The target was a DUF465 domain-containing protein from Desulfonatronovibrio.

Target sequence: MTNLPTEESAPDEIELIKKKMEDFLNQKKECQKRVRKLMAAEDPSQGIFHNQEIFALQQDSLRLEVEAEFCRKKINRLSLGYES

Starting antibody Fv, numbered sequentially along each chain: VH: QVQLVQSGAEVKKPGSSVKVSCKASGGSLSDFFISWVRQAPGQGLEWMGWILPDFGITNYAQKFQGRVIITADESSNTAYMELNSLKSEDTAVYYCAKQRILEHKVTFSIPLLGLDIWGQGTMVTVSS VL: DIVLTQTPLSLPVSLGDQASISCRSSQSLLDRNGNNLLHWYLQKPGQSPKLLIYKASNRASGVPDRFSGSGSGTDFTLKISRVEAEDLGVYFCSQTLEWFPQTFGAGTKLELK

Computed backbone of the complex, before any changes:
Amino acid sequence: MTNLPTEESAPDEIELIKKKMEDFLNQKKECQKRVRKLMAAEDPSQGIFHNQEIFALQQDSLRLEVEAEFCRKKINRLSLGYES
Amino acid sequence: QVQLVQSGAEVKKPGSSVKVSCKASGGSLSDFFISWVRQAPGQGLEWMGWILPDFGITNYAQKFQGRVIITADESSNTAYMELNSLKSEDTAVYYCAKQRILEHKVTFSIPLLGLDIWGQGTMVTVSS
Amino acid sequence: DIVLTQTPLSLPVSLGDQASISCRSSQSLLDRNGNNLLHWYLQKPGQSPKLLIYKASNRASGVPDRFSGSGSGTDFTLKISRVEAEDLGVYFCSQTLEWFPQTFGAGTKLELK
Repeated sequence: MTNLPTEESAPDEIELIKKKMEDFLNQKKECQKRVRKLMAAEDPSQGIFHNQEIFALQQDSLRLEVEAEFCRKKINRLSLGYES
Repeated sequence: QVQLVQSGAEVKKPGSSVKVSCKASGGSLSDFFISWVRQAPGQGLEWMGWILPDFGITNYAQKFQGRVIITADESSNTAYMELNSLKSEDTAVYYCAKQRILEHKVTFSIPLLGLDIWGQGTMVTVSS
Repeated sequence: DIVLTQTPLSLPVSLGDQASISCRSSQSLLDRNGNNLLHWYLQKPGQSPKLLIYKASNRASGVPDRFSGSGSGTDFTLKISRVEAEDLGVYFCSQTLEWFPQTFGAGTKLELK
């Protein structure tokens, strides 16, 4: 009975980073969806604003976009056989 | 070590524009944020905005939105800040400075650290 | 926007004195990983600002060990154990918890009596 583990390859590492990138992009979409809901729930005539939560979500959306862009950059480098 | 060298002092009339350059040497612009910070004579530091050159992502302070344009040219390894519709209140020293984020282990919350390398500053005088 | 309040605005000293500068934030500067995203700069006369301390307590490369930073959340302190002539200038705190806008304290001028 022989069960030899294969070494981790660049395609396997690329797939892991793609999954992280997709998770970042999904979290970004959820932030943007929440912002739209909060903006739609604002009512200036009643003094109802969600400024701080909207701003915090916009910060998170940007961080997630930047995280996803770095994932994409690393995938491209690995696909060229350039570096990890 | 990265160095940032800025263009020379400028004297401008109100209503005109200025474009300040910030050339990097000893490293590539592509791996870090470039912020622009100004300081009026005798005053404190005021953040204007940043660019992440590799991705072309920018953000500006609300005060400057619509008047400032921050760009980068990776082929010349140079960032630029253009400020339009100049007023006398825009008289200041303008600095470019870098932040690095790629040395941290990847997490959801990549910390932006302080501005660790600064250009020498560019005096812009707007005379009325 | 996160407001940073420095005290004092002017700090007269004699060479060899201990100096202490405070920075208070309008909201906590702890990120999700427990980092305090508060930084200190020194601007000597006629020069660009220079990073002294990052993440509240970490000295930047080449910064003498007489500089130390402390604090967490909303209250931060920069200490200089023995002031030297080269330490004179304006000290600024800044925050990077918000990627936009990043903000600075108004500055503390360390000057000779």

All structures and binding changes described here came from computation, and none was checked by experiment.

## Mutant 1

Heavy-chain Leu102 to Met, light-chain Arg32 to Met and light-chain Glu98 to Leu left predicted binding about level with the starting design, which remained the reference for comparison. Neither residue at position 102 held the target, and Leu98 lay against target Phe55 and Gln59 as the glutamate had. Met32 gave up a salt bridge to target Asp60, and light-chain Leu97 lost its backbone hydrogen bond to target Arg63. Those polar links were apparently dispensable, unless the greasier Leu98 compensated.

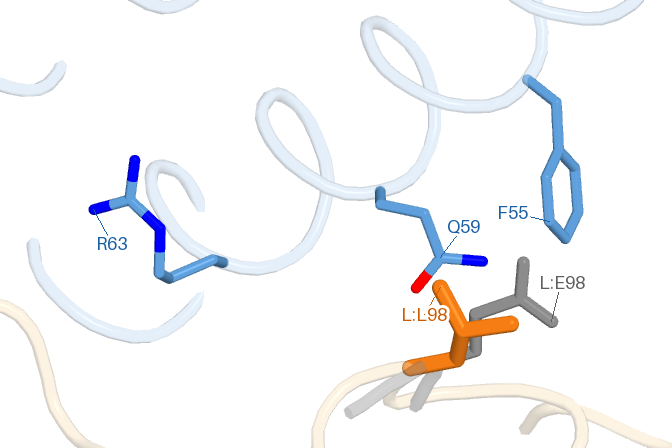
Light-chain Glu98 to Leu beside target Phe55, Gln59 and Arg63, with the old side chain gray, the new one orange and the target blue. Here and below, any dashes link polar atoms that lie close in one sampled model; only those that persist from model to model count as bonds in the text.

## Mutant 2

Changing heavy-chain Phe55 to Met and Thr107 to Ser was predicted to weaken binding. The phenyl ring had rested on target Glu69 and Phe70, whereas methionine lay along Glu65, Val66 and Glu69. The antibody shifted, bringing heavy-chain Asp54 near the like charge of target Glu69. Since position 107 made no lasting contact either way, loss of the aromatic pairing was the likelier cause.

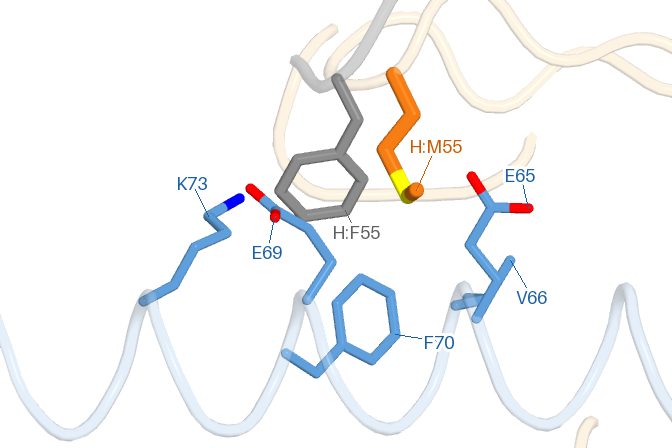
Heavy-chain Phe55 to Met, with target Glu65, Val66, Glu69 and Phe70.

## Mutant 3

A mutant combining heavy-chain Leu52 to Asp, heavy-chain Leu102 to Met and light-chain Glu98 to Arg came out far behind in the prediction. No reliable binding arrangement emerged. Leu52 had covered target Val66 and Phe70, where a carboxylate would shed water without finding a partner. That was a plausible penalty, although the charge reversal at light-chain position 98 could also have contributed.

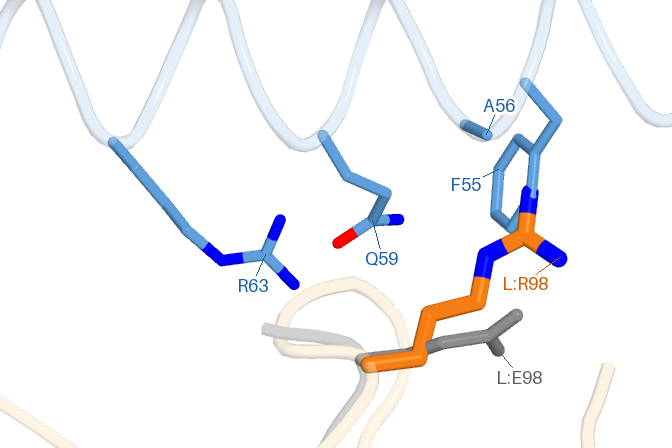
Light-chain Glu98 to Arg, overlaid on the reference pose near target Phe55, Gln59 and Arg63.

## Mutant 4

Heavy-chain Phe55 to Thr with Ile110 to Asp was predicted to weaken binding greatly. The complex could not be modelled with confidence. Ile110 had packed against target Glu67 and formed a backbone hydrogen bond to it, so aspartate risked putting two negative charges together. Threonine, meanwhile, was probably too short to replace the ring against target Phe70.

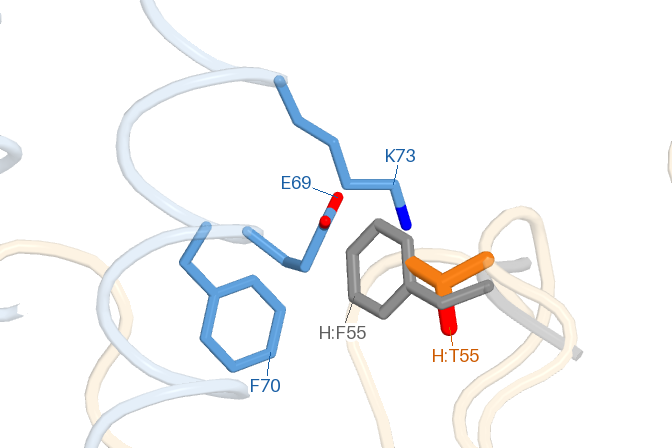
Heavy-chain Phe55 to Thr, with target Glu69, Phe70 and Lys73.

## Mutant 5

Three heavy-chain edits, Asp54 to Glu, Leu102 to Glu and Phe108 to Leu, made little difference to predicted binding. Glu54 still touched target Lys73 but lacked the salt bridge, and position 102 again stayed clear of the target. Phe108 had rested on target Asp60 and Leu64, while leucine only grazed Phe24 and Glu67. The original contacts seemed to contribute little in this pose, and the reference was kept.

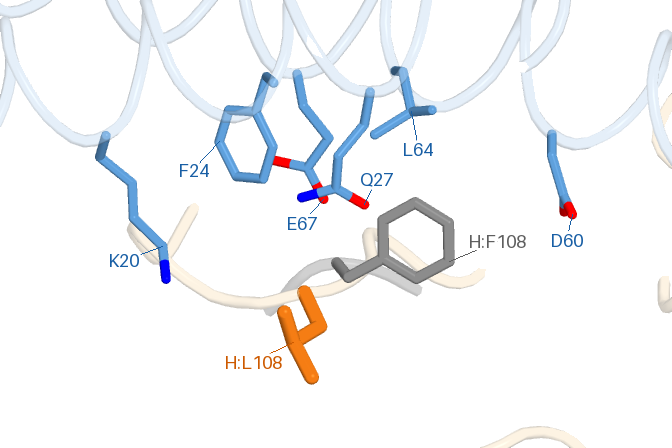
Heavy-chain Phe108 to Leu among target Phe24, Asp60, Leu64 and Glu67.

## Mutant 6

With heavy-chain Ile110 to Thr and light-chain Phe100 to Tyr, the mutant came out roughly even in the prediction and was not adopted. Tyrosine preserved the ring's packing on target Phe55, Gln59 and Leu62, along with the backbone hydrogen bond to Gln59. Thr110 let go of target Glu67 at no evident cost, suggesting that this contact was not essential here.

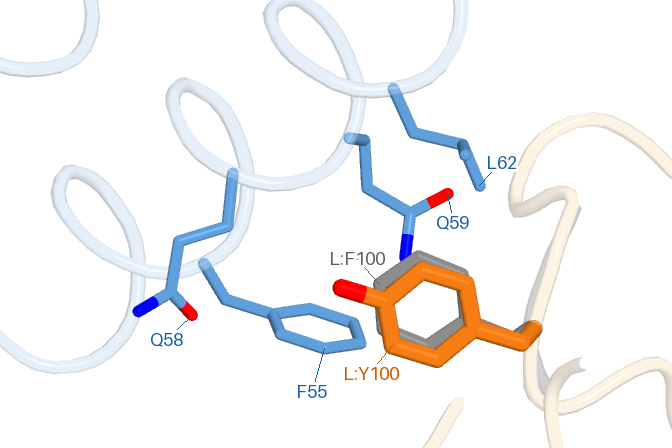
Light-chain Phe100 to Tyr, with target Phe55, Gln59 and Leu62.

## Mutant 7

Heavy-chain Ser30 to Arg, together with light-chain Leu97 to Gly and Phe100 to Ile, came out behind in the prediction. Ser30 had brushed target Lys73, but arginine found no stable partner. Gly97 lost the backbone hydrogen bond to target Arg63, and Ile100 kept only packing on target Gln59. The pose moved, and heavy-chain Asn59 reached target Leu62, which apparently did not make up for the thinner light-chain contact.

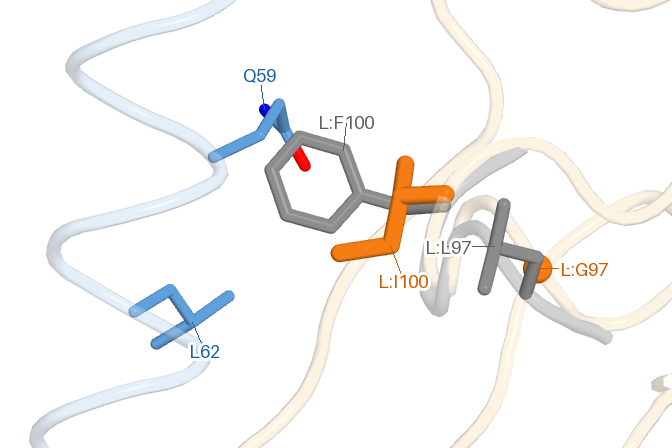
Light-chain Phe100 to Ile and Leu97 to Gly near target Gln59 and Leu62, with the old binder overlaid on the new pose.

## Mutant 8

The edits heavy-chain Phe55 to Tyr, light-chain Arg32 to Asp and light-chain Phe100 to Tyr were predicted to weaken binding. In a shifted pose, Tyr55 retained target Glu69 but lost Phe70. Asp32 replaced the salt-bridge partner of target Asp60 with a like charge and made no lasting contact. Tyr100 kept its contacts and had been tolerated in mutant 6, so suspicion fell on the other two edits.

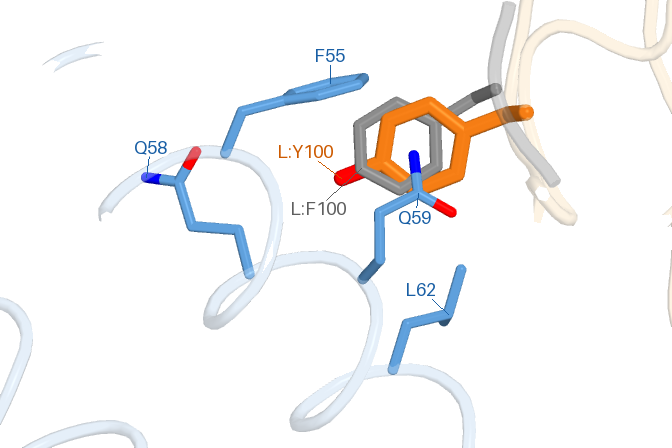
Light-chain Phe100 to Tyr beside target Phe55, Gln58, Gln59 and Leu62.

## Mutant 9

Pairing heavy-chain Asp54 to Glu with light-chain Phe100 to Gly was predicted to strengthen binding. Glu54 maintained the packing and salt bridge with target Lys73. Glycine surrendered the ring's contacts, only skimming target Phe55 and Gln59, and the antibody repositioned. Heavy-chain Trp50 left target Leu62, but heavy-chain Ile57 met target Val66, and heavy-chain Asn59 packed on Leu62 and hydrogen-bonded to target Gln59.

Removing bulk may have let the second heavy-chain loop settle better, though neither edit was tested alone. Both were carried forward in the new reference.

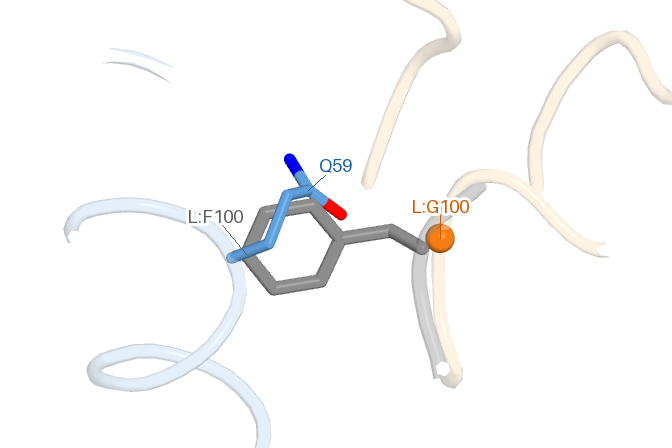
Light-chain Phe100 to Gly near target Gln59, with the old binder overlaid on the new pose.

## Mutant 10

Heavy-chain Thr107 to Trp plus light-chain Gly100 to Gln fell behind the new reference in the prediction. Trp107 reached target Lys74, which threonine had not, and Gln100 packed on target Phe55. Further heavy-chain contacts appeared at target Leu62 and Phe70. These gains did not explain the decline, although losing glycine's small size or backbone freedom might have mattered.

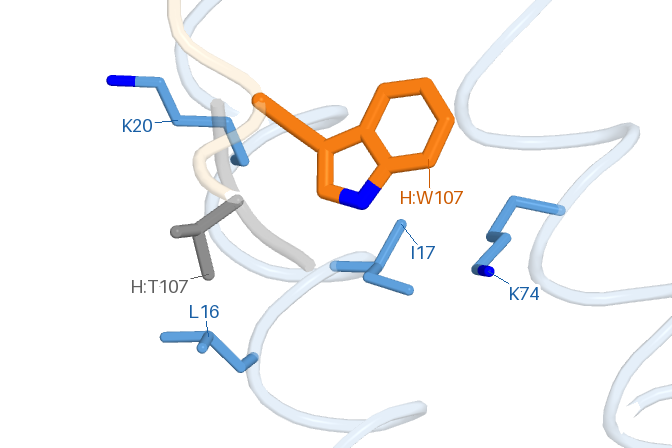
Heavy-chain Thr107 to Trp, with target Ile17, Lys20 and Lys74.

## Mutant 11

Combining heavy-chain Phe55 to Trp with light-chain Trp99 to Glu was predicted to weaken binding severely. The model gave no dependable pose. Trp99 had spread over target Arg63 and Val66, and glutamate, despite its potential attraction to arginine, offered no comparable nonpolar surface. The larger ring at heavy-chain position 55 may also have fitted poorly against target Glu69 and Phe70.

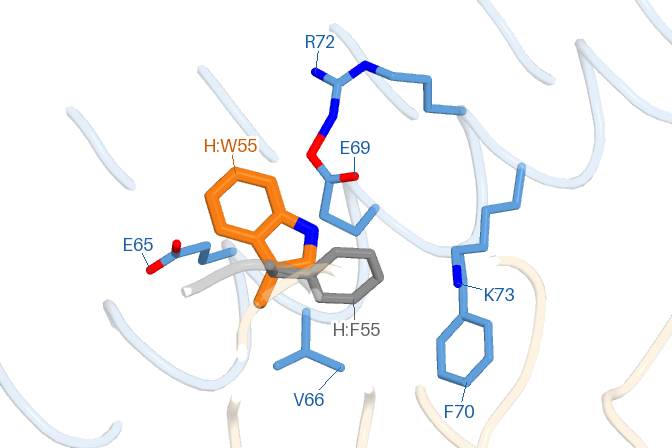
Heavy-chain Phe55 to Trp near target Val66, Glu69, Phe70 and Lys73.

## Mutant 12

Heavy-chain Ile101 to Leu and Ile110 to Leu, with light-chain Gly100 to Trp, came out behind in the prediction. Leu101 lost target Phe70, while Leu110 kept it and added packing on Glu67. Trp100 restored the earlier aromatic contacts with target Phe55, Gln59 and Leu62. As the pose shifted, however, heavy-chain Ile57 left target Glu65 and Val66, and heavy-chain Asn59 lost its hydrogen bond. This suggested that a large ring at light-chain position 100 competed with those heavy-chain contacts.

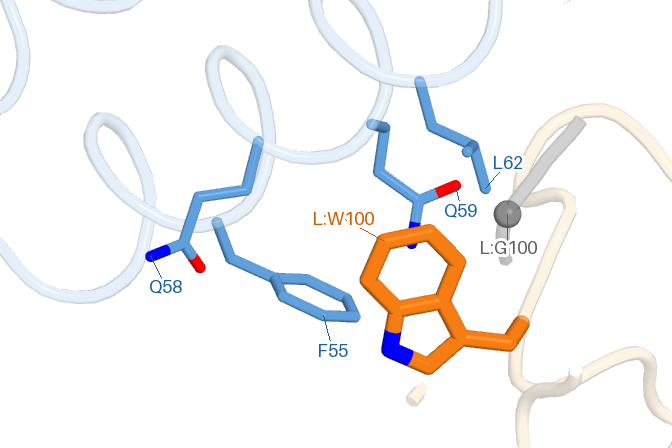
Light-chain Gly100 to Trp, with target Phe55, Gln59 and Leu62.

## Mutant 13

Weaker binding was predicted for heavy-chain Asn59 to Asp with Ile110 to Gln. Asp59 still hydrogen-bonded to target Gln59 and touched Leu62. Gln110 likewise kept the backbone bond to target Glu67 and the packing on Phe70. The unchanged contacts offered no explanation, but both edits put more polar groups against hydrophobic residues, which may have carried a desolvation cost.

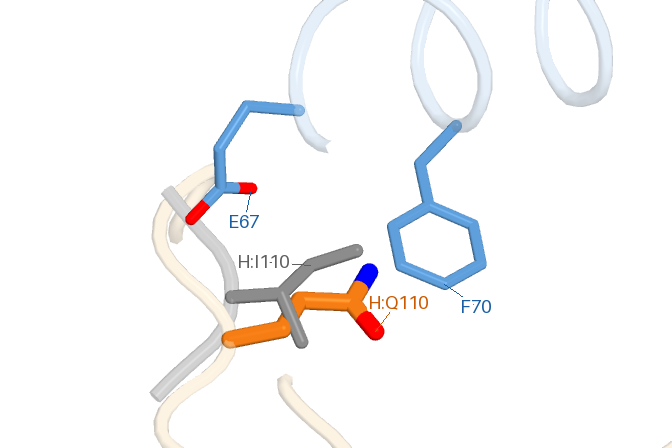
Heavy-chain Ile110 to Gln beside target Glu67 and Phe70.

## Mutant 14

The heavy-chain edits Val106 to Glu, Phe108 to Leu and Ser109 to Thr came out ahead in the prediction. Phe108 had made no stable contact in the reference, but leucine nestled among target Ile17, Lys20, Phe24 and Cys71. Thr109, with its extra methyl group, packed on target Phe24 and Glu67, which serine had only brushed. Glu106 lightly touched target Lys20, where valine had been unengaged. Heavy-chain Glu103 also gained a salt bridge to target Lys74, and heavy-chain Trp50 and Ile57 closed on target Leu62.

Leu108 had brought no gain in mutant 5, so any benefit probably depended on its neighbors or the altered pose. This mutant became the reference.

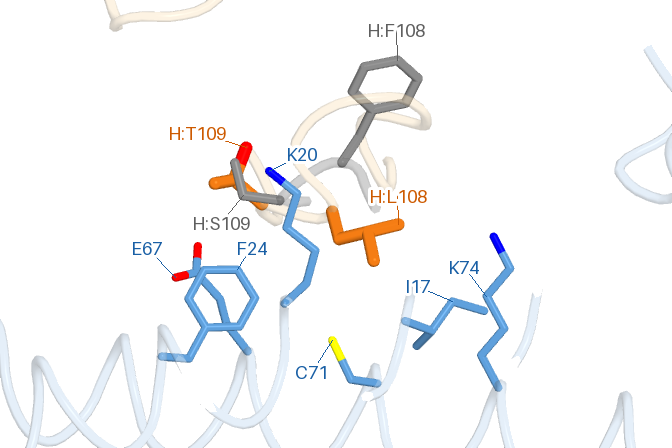
Heavy-chain Phe108 to Leu and Ser109 to Thr, with target Ile17, Lys20, Phe24, Glu67 and Cys71.

## Mutant 15

Heavy-chain Leu29 to Ile and Lys105 to Pro, with light-chain Gly100 to Ser, were predicted to weaken binding. Ser100 packed on target Gln59 but lacked the backbone hydrogen bond that glycine now made there. Neither heavy-chain position engaged the target, yet heavy-chain Glu103 lost target Lys74, Leu108 lost target Ile17, and Leu52 lost target Val66. Proline may have reshaped the third heavy-chain loop, though its effect was not isolated.

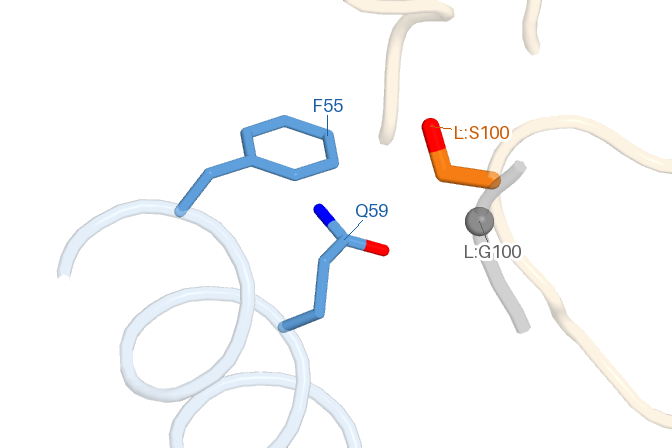
Light-chain Gly100 to Ser near target Phe55 and Gln59.

## Mutant 16

Heavy-chain Leu52 to Met and Glu103 to Asp, with light-chain Gly100 to Ser, came out far behind in the prediction. Met52 still covered target Val66 and Phe70, and Asp103 retained the salt bridge to target Lys74. Ser100 again traded the backbone bond to target Gln59 for packing, while heavy-chain Leu108 withdrew from target Ile17 and Lys20. The shorter Asp103 might have pulled on that loop, but the contacts did not fully explain so large a decline.

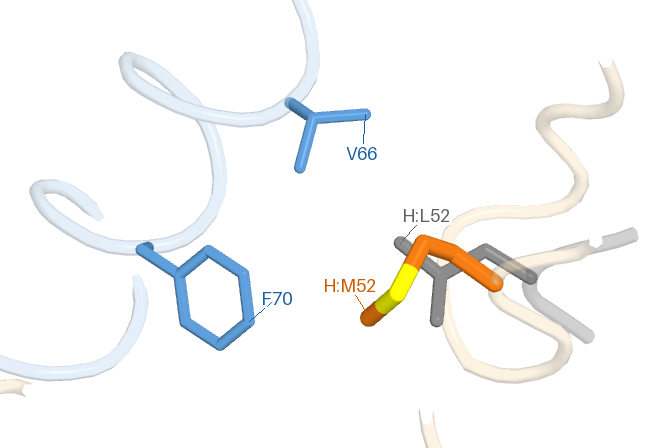
Heavy-chain Leu52 to Met against target Val66 and Phe70.

## The final design

Mutant 14 was the best design overall, far ahead of the start in the prediction, with a moderately confident modelled interface. It carried heavy-chain Glu54, Glu106, Leu108 and Thr109, and light-chain Gly100.

Final sequence: VH: QVQLVQSGAEVKKPGSSVKVSCKASGGSLSDFFISWVRQAPGQGLEWMGWILPEFGITNYAQKFQGRVIITADESSNTAYMELNSLKSEDTAVYYCAKQRILEHKETLTIPLLGLDIWGQGTMVTVSS VL: DIVLTQTPLSLPVSLGDQASISCRSSQSLLDRNGNNLLHWYLQKPGQSPKLLIYKASNRASGVPDRFSGSGSGTDFTLKISRVEAEDLGVYFCSQTLEWGPQTFGAGTKLELK

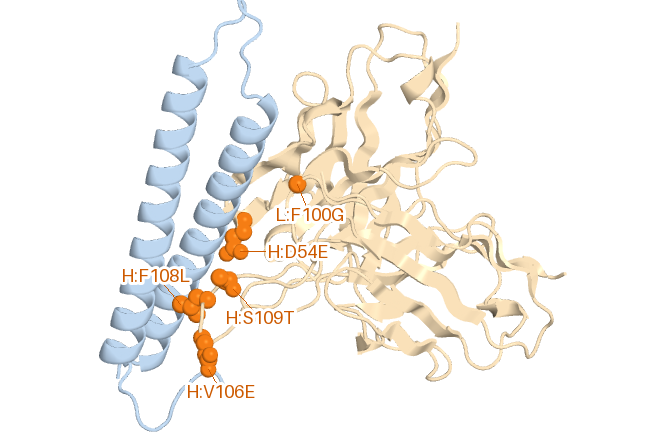
The whole final complex, with the target pale blue, the binder pale orange and side chains that differ from the start as orange spheres.

## What the predictions favored

The predictions favored nonpolar cover for the helical target surface at Leu62, Val66 and Phe70, supplied by heavy-chain Trp50, Leu52, Phe55, Ile57, Ile101 and Ile110 and by light-chain Trp99. A neighboring patch around target Ile17, Phe24 and Cys71 suited compact side chains, heavy-chain Leu108 and Thr109. Heavy-chain glutamates at 54 and 103 paired with target Lys73 and Lys74. Target Gln59 took hydrogen bonds from neutral heavy-chain Asn59 and the backbone of light-chain Gly100.

Because every mutant combined edits, the cautions were inferences. The predictions disfavored replacing heavy-chain Leu52 or Phe55, putting acidic residues at heavy-chain 52, 59 or 110 or light-chain 99, and restoring a side chain at light-chain 100 once glycine was in place. They appeared to favor room for the heavy-chain loops to settle over simply adding bulk.